Side chains at a nanobody's interface with FliS

A tryptophan on one helix, with an arginine a turn away, marks the edge of this binding site on FliS, a flagellar secretion chaperone from Gammaproteobacteria. Beside them lies a largely helical surface rich in leucine and isoleucine.

The target sequence is: MSVRGAAAYQKVGTQSGAEFATPHRLIQMLLEGALEKMVIAKSHLQRNDIQGKGENINWAIRIIGGLQASIDKDKGGEVAETLASLYNYIVTRLSEANSENDISKIDESIAIIHNIKDGWDGISEEADKIHHQQSSQGE

The starting nanobody is: QLQLVESGGGLVQAGGSMRLSCAASGSISKLIMGWHRQAPGKQRELVAAIVDEFTLYDDSVKGRFTISRDNTKNTVYLQMNSLKVEDTAVYYCARLAFTGLGEYVYWGQGTQVTVSS

Predicted complex (target, then binder):
């Protein structure tokens, strides 16, 4: 297998077998991107590079905000509402971490996103079996 | 429902450049937007995506294609440089939505890009 996806995919680590650029994979790549930004922000903060920390936290907030804004609560019910609340909580915690230079809030946010990603990755195994480009028509 | 209309496709020589536009019927400022393409006989595949200012690219187009958007015009762009014959495909603008149980894609009609050697 061959070509890896976008930059976010590269930064979470080496994966092989990701042959298909699917909508499910796009969500994985965004979650990976948010994780990467948080990890880089933590590294900057540990080195007392406040500007680098802020830039990376802001990127993470923007990615997570887009994930939150793209949740379909009408179709997802309680699961979608719980996920939206988790993303809102993470954005709040990252904003506080940024203003307070608080590594522990970054770590908490990373842990929550990891849990979300683990759940999403589990769907990937089933999606690979079924799937292909599926579409929900908004037409 | 948000409507997406692509434009800008056509015929271009290898090595050339082309910009695709996707006009949305409403605000896209916080949405996950992307460009996908489908070559003859192949599955539709992600080319590039953008959320806020964060961008993602398939490795096959990285460094050659740039996704961007203008939130005041509700328009997403795909600037394609150094085009190759392998880039020939129908390009689709897309909005991605999801739940904790799965994902949904809202597609435009597509615009043909043909790269001649």
């Amino acid at each position: 297998m061959s070509v890896r996806g976008a930059a976010a995919y590269q930064k979470v680590g080496t994966q092989s077998g990701a042959e298909f650029a699917t909508p499910h994979r796009l969500i994985q790549m965004l979650l990976e991107g948010a994780l990467e930004k948080m990890v880089i922000a933590k590294s900057h903060l540990q080195r007392n590079d406040i500007q680098g920390k802020g830039e990376n936290i802001n990127w993470a907030i923007r990615i997570i905000g887009g994930l939150q804004a793209s949740i379909d609560k009408d179709k997802g019910g309680e699961v979608a509402e719980t996920l939206a609340s988790l993303y809102n909580y993470i954005v709040t915690r990252l904003s506080e971490a940024n203003s307070e230079n608080d590594i522990s809030k970054i770590d908490e946010s990373i842990a929550i996103i990891h849990n979300i990603k683990d759940g999403w990755d589990g769907i990937s195994e089933e999606a690979d079996k079924i799937h292909h480009q599926q579409s929900s028509q908004g037409e | 429902q948000l409507q997406l209309v692509e434009s800008g496709g056509g015929l271009v020589q290898a090595g050339g450049s082309m910009r695709l536009s996707c006009a949305a019927s409403g605000s896209i400022s916080k949405l996950i937007m992307g460009w996908h393409r489908q070559a003859p006989g192949k599955q539709r595949e992600l080319v590039a995506a953008i959320v806020d200012e964060f961008t993602l690219y398939d490795d096959s187009v990285k460094g050659r294609f740039t996704i961007s958007r203008d939130n005041t015009k509700n328009t997403v762009y795909l600037q394609m440089n150094s085009l190759k014959v392998e880039d020939t495909a129908v390009y689709y603008c897309a909005r991605l939505a999801f739940t904790g149980l799965g994902e949904y894609v809202y597609w435009g009609q597509g615009t043909q890009v043909t790269v001649s050697s």

Residues are numbered sequentially along each chain, without an antibody numbering scheme. Nothing here is measured: the structures are predicted, and each outcome comes from comparing their computed interface scores. Every variant is built on the best design so far and judged against it.

What happens with Glu103Leu, in the binder's CDR3? The variant is predicted to bind far worse than the start. Glutamate lies against the target's Pro23, His24 and Trp120, whereas with leucine the nanobody cannot be placed reliably. Simply making this position hydrophobic does not appear to suit it.

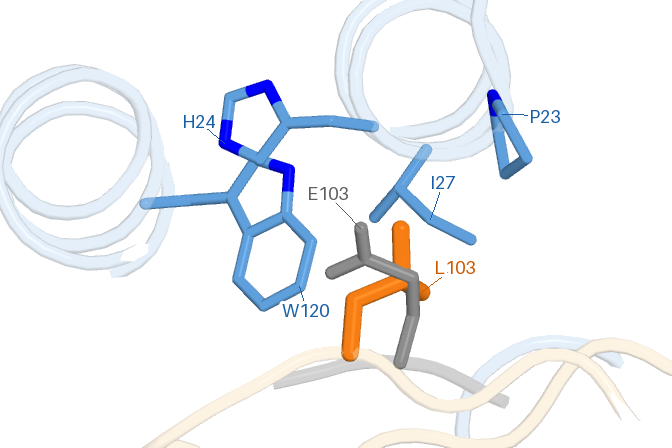
Glu103Leu, with the old side chain in gray, the new one in orange, and target Pro23, His24, Ile27 and Trp120 in blue. The close-ups each come from a single predicted structure, whose polar contacts are dashed; the description keeps to bonds found in a majority of the models.

How does Ile32Gln, in CDR1, fare? It is predicted to be severely damaging. Isoleucine touches the target's Leu30, Gly66, Leu67 and Ser70, and its backbone hydrogen bonds to that serine. Glutamine yields no trustworthy complex, perhaps because its amide is a poor match for a mostly nonpolar patch.

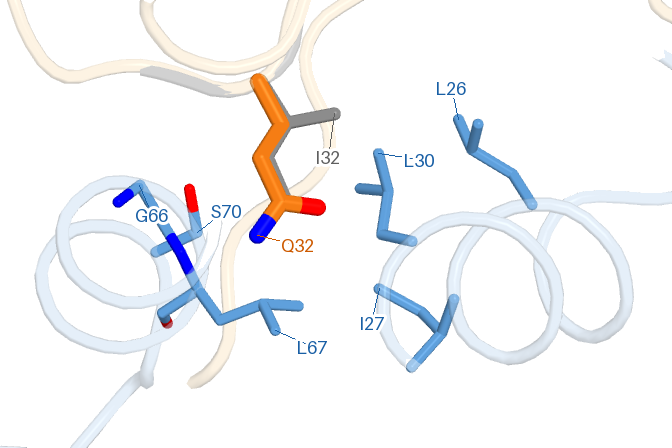
Ile32Gln laid onto the earlier design's pose, with target Leu30, Gly66, Leu67 and Ser70.

What about Glu103Tyr, in CDR3? This variant is predicted to bind better and becomes the best design so far. Tyrosine keeps the target's Pro23 and His24 and, in this model, exchanges Trp120 for Ala127, Asp128 and His131. A long ring with a polar tip may span these mixed surroundings in a way leucine cannot.

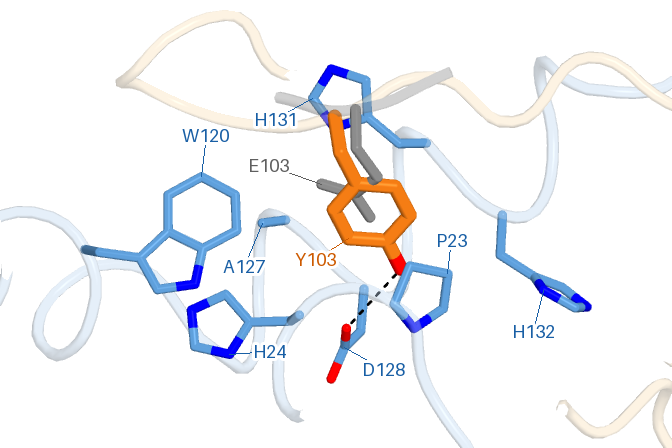
Glu103Tyr with target Pro23, His24, Trp120, Ala127, Asp128 and His131.

What does Val51Trp do in CDR2? By the score it is far inferior, so valine stays. Valine rests on the target's Leu30 and Gly66, while tryptophan keeps only Leu30, and the binder's Leu56 loses target Leu26. Glycine lets a neighbor come close to a helix, and that close fit probably leaves little room for an indole.

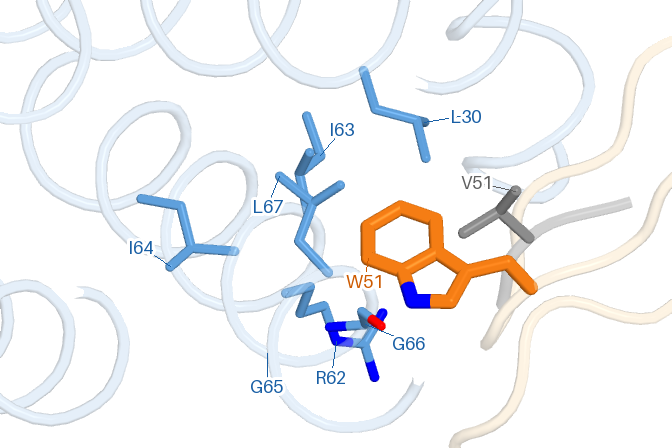
Val51Trp with target Leu30, Arg62, Ile63 and Gly66.

And Phe54Ser, further along CDR2? The nanobody is predicted to bind worse. Phenylalanine lies against the target's Trp59 and Ile63, and serine replaces that packing with a hydrogen bond to Trp59. The bond apparently does not repay the loss of the ring.

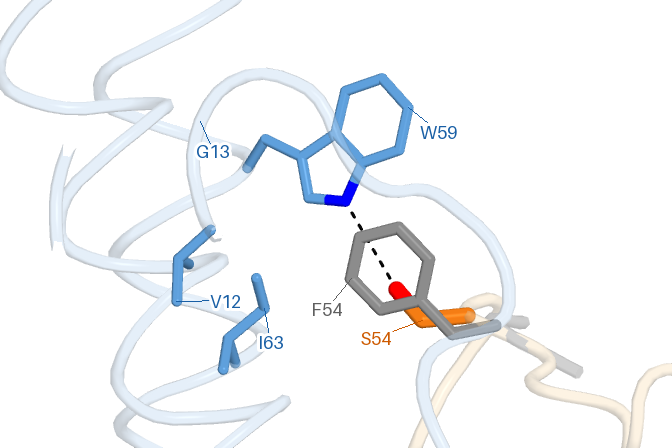
Phe54Ser beside target Trp59 and Ile63.

How does CDR1 respond to Ile32Tyr? The substitution is predicted to be very damaging. Isoleucine holds the target's Leu30 and Ser70, but tyrosine leaves the binding arrangement uncertain. With no dependable contacts to inspect, its bulk and its hydroxyl are only suspects.

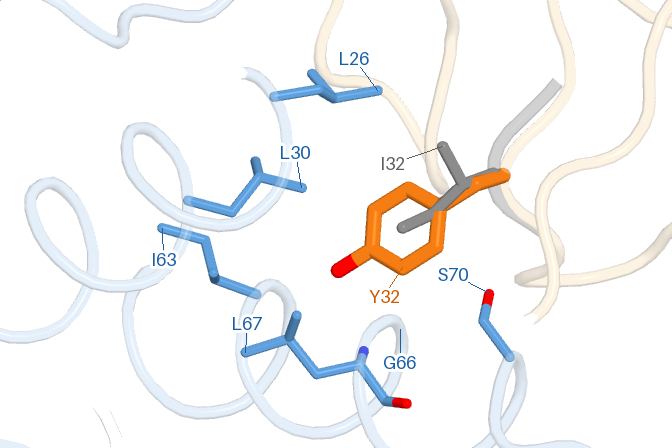
Ile32Tyr with target Leu26, Leu30, Gly66 and Ser70.

What follows from Tyr57Ser, in CDR2? It is predicted to be tolerated, with no real change, and is not carried forward. Tyrosine only grazes the target's Ala18, and serine only grazes its Phe20. The position seems peripheral, although the backbone hydrogen bond from binder Ile32 to target Ser70 drops out of this model.

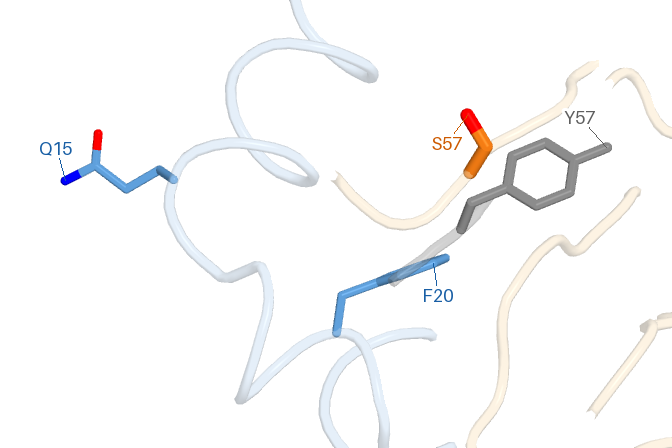
Tyr57Ser near target Gln15 and Phe20.

Where does Val105Gly, in CDR3, leave the design? It is predicted to bind much worse. Valine merely brushes the target's Pro23 and Ser135, yet with glycine no convincing pose emerges. Such light contacts do not explain the loss, though the branched valine may help shape the loop.

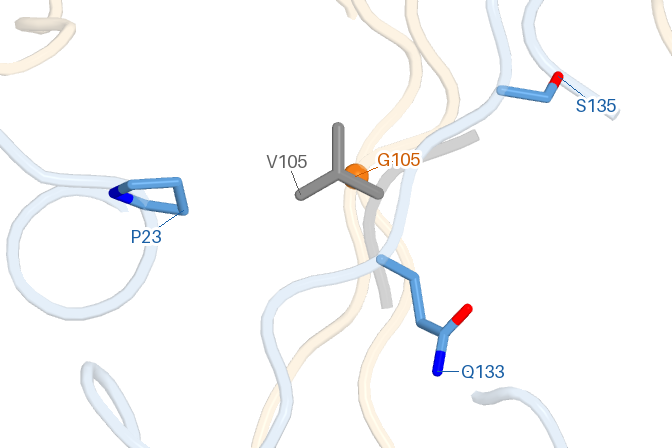
Val105Gly near target Pro23, Gln133 and Ser135.

What is the effect of Leu56Met, in CDR2? The two designs are about level by the score, and leucine is retained. Leucine meets the target's Leu26 and Met29, and methionine adds Phe20 and Leu30. Either nonpolar chain seems adequate, so touching more residues need not mean a better interface.

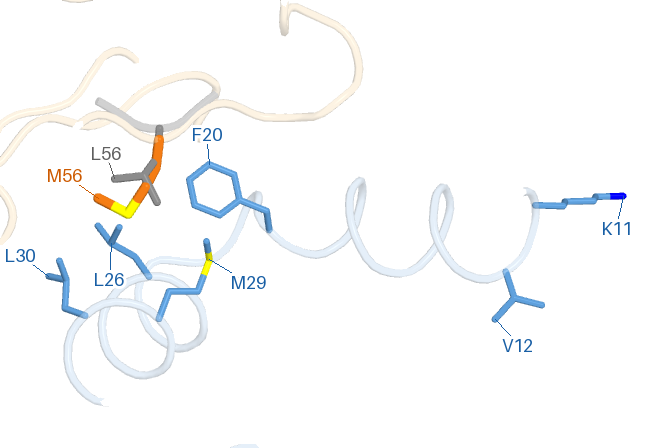
Leu56Met with target Phe20, Leu26, Met29 and Leu30.

How does Ala49Leu, at the start of CDR2, compare? It is inferior by the score. Alanine touches the target's Leu26, and leucine reaches Leu30 as well, but the nanobody shifts and its Leu56 loses target Leu26. The larger side chain may act as a wedge between closely fitted surfaces.

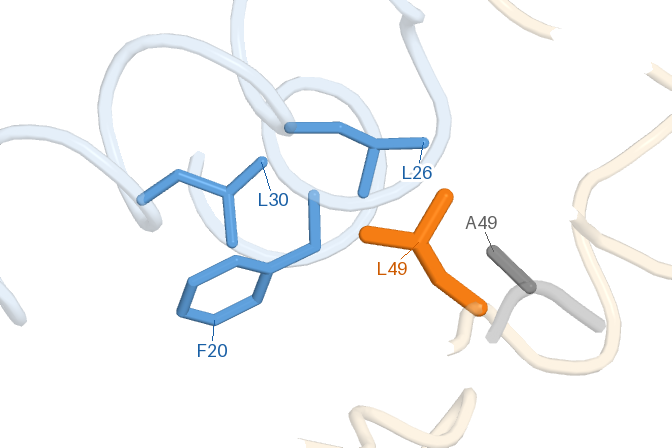
Ala49Leu with target Phe20, Leu26 and Leu30.

What comes of Ile32Phe, in CDR1? This variant is predicted to bind worse. The ring keeps the target's Leu30 and Ser70 and adds Leu26 and Ile27, but the binder moves: its Ala49 leaves target Leu26, and its Asp52 loses a salt bridge to target Arg62. Phenylalanine costs less than glutamine or tyrosine, suggesting that this position needs both nonpolar character and a compact shape.

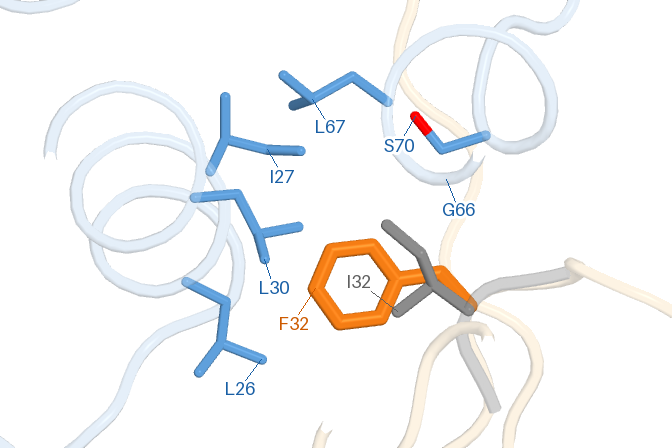
Ile32Phe with target Leu26, Ile27, Leu30 and Ser70.

What does Phe98Leu do in CDR3? It is predicted to be advantageous and is carried forward alongside Tyr103. Both residues touch the target's Ile27 and Ser70 and form backbone-to-backbone hydrogen bonds with Ser70 and Asp72. Leucine gives up the target's Trp120 for Leu67 and Ile71, and binder Ile32 regains a contact with target Leu67. The smaller, branched chain probably nestles more closely among these aliphatic residues.

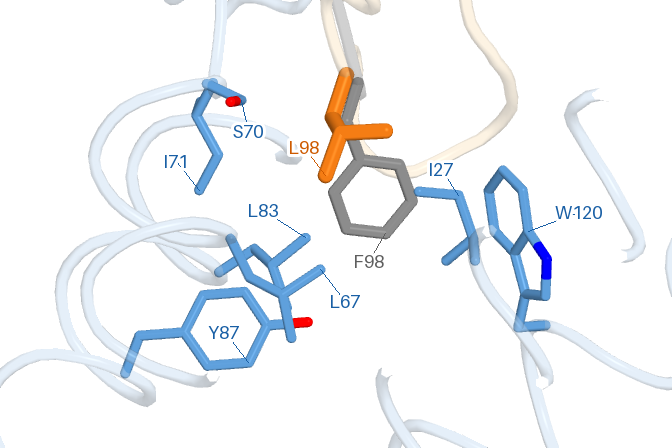
Phe98Leu with target Ile27, Leu67, Ser70, Ile71 and Trp120.

And Leu98Met, at the same position? By the score it is inferior to the leucine design. Methionine preserves the backbone bonds and the contacts with target Ile27, Leu67 and Ile71, but no longer packs against Ser70. A new hydrogen bond from binder Tyr103 to target Asp128 does not make up the difference. Shape seems to matter here beyond hydrophobicity.

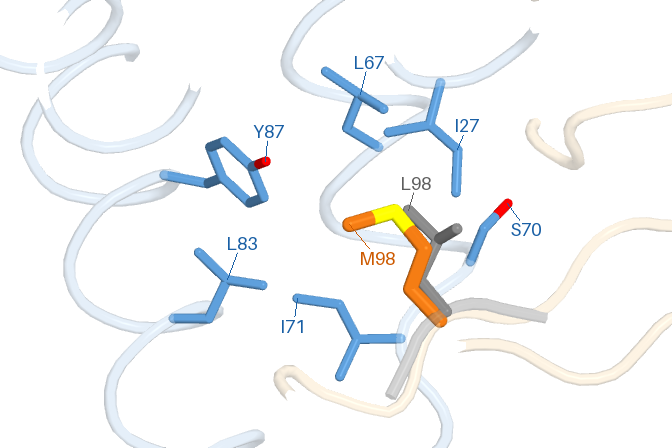
Leu98Met with target Ile27, Leu67, Ser70 and Ile71.

How does Gly100Leu, also in CDR3, turn out? The prediction is that it binds worse. Glycine makes only faint contact with the target's Val79, Leu83 and Trp120. Leucine settles on Val79, but binder Leu98 loses target Ile71, and binder Thr99 loses target Lys75 and Gly76. Making room for a side chain appears to disturb the neighboring stretch of loop.

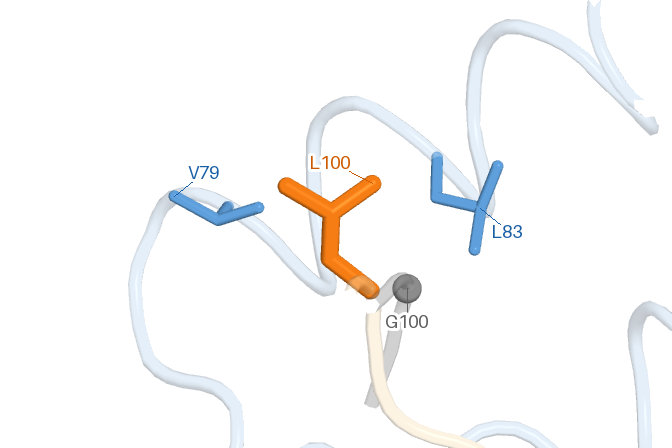
Gly100Leu beside target Val79 and Leu83.

What happens to that loop with Val105Phe? The substitution is predicted to be strongly damaging. Valine now rests on the target's Pro23, and phenylalanine adds Leu26 while the nanobody changes position. The binder's framework Leu46 loses both its contact with target Leu26 and its backbone hydrogen bond to target Ala21, and binder Glu53 loses its salt bridge to target Arg62. Taken with glycine, this suggests a narrow range of acceptable sizes.

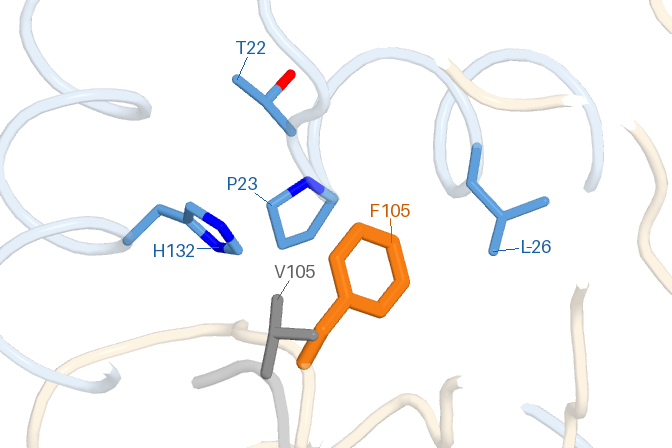
Val105Phe with target Thr22, Pro23, Leu26 and His132.

What about Phe54Tyr, in CDR2? It is superior by the score and becomes the best design so far. Both rings lie against the target's Leu30, Trp59 and Ile63, so the contacts leave the gain unexplained. Unlike serine, tyrosine brings a hydroxyl while preserving the aromatic packing.

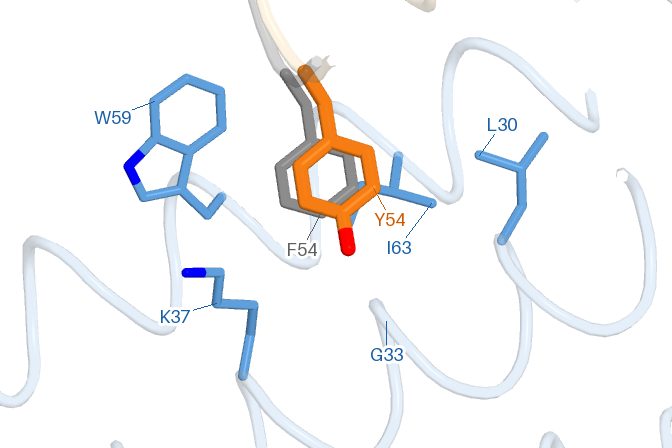
Phe54Tyr with target Leu30, Gly33, Lys37, Trp59 and Ile63.

How does the neighboring substitution Glu53Leu fare? It is predicted to bind about equally well, and glutamate stays. Leucine keeps the contact with target Trp59 but gives up the salt bridge to Arg62, and binder Leu101 loses target Val79. That salt bridge may contribute little overall, as is common where water competes for the charges.

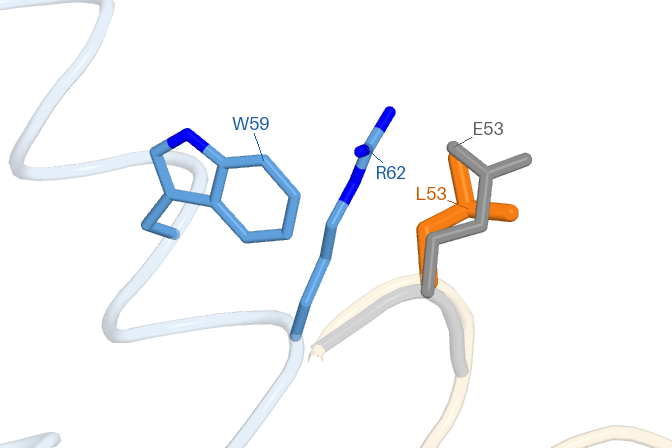
Glu53Leu beside target Trp59 and Arg62.

The best design overall carries Phe54Tyr, Phe98Leu and Glu103Tyr, and it is predicted to bind far better than the start.

Its sequence is: QLQLVESGGGLVQAGGSMRLSCAASGSISKLIMGWHRQAPGKQRELVAAIVDEYTLYDDSVKGRFTISRDNTKNTVYLQMNSLKVEDTAVYYCARLALTGLGYYVYWGQGTQVTVSS

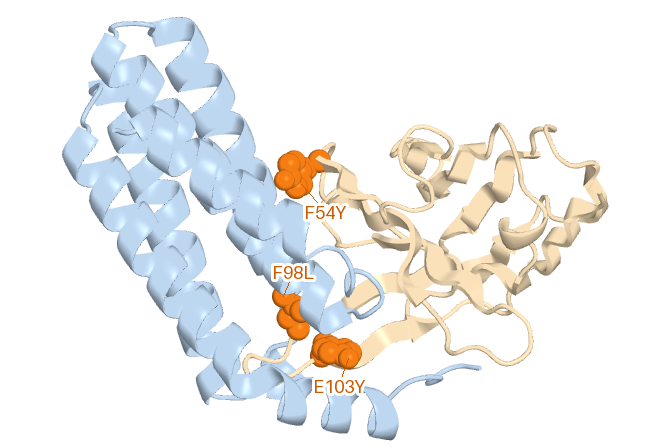
The whole final complex, with the target in pale blue, the binder in pale orange and the side chains that differ from the start as orange spheres.

What, then, does FliS want from a binder? Along the target's Ile27, Leu30 and Leu67, the predictions favor branched aliphatic side chains, namely the binder's Ile32 and Leu98. Backbone hydrogen bonds accompany this packing, from both residues to target Ser70, from Leu98 to target Asp72, and from binder Leu46 to target Ala21. On the flanks the predictions favor tyrosines, with binder Tyr54 against target Trp59 and Ile63, and binder Tyr103 against target Pro23 and His24.

They also favor keeping the binder's Ala49, Val51 and Gly100 small and retaining Val105, while positions 53, 56 and 57 accept the substitutions tried. The changes to avoid are polar or aromatic residues at 32, loss of the ring at 54, methionine at 98, leucine at 103, either glycine or a large ring at 105, and added bulk that gains a local contact at the expense of others.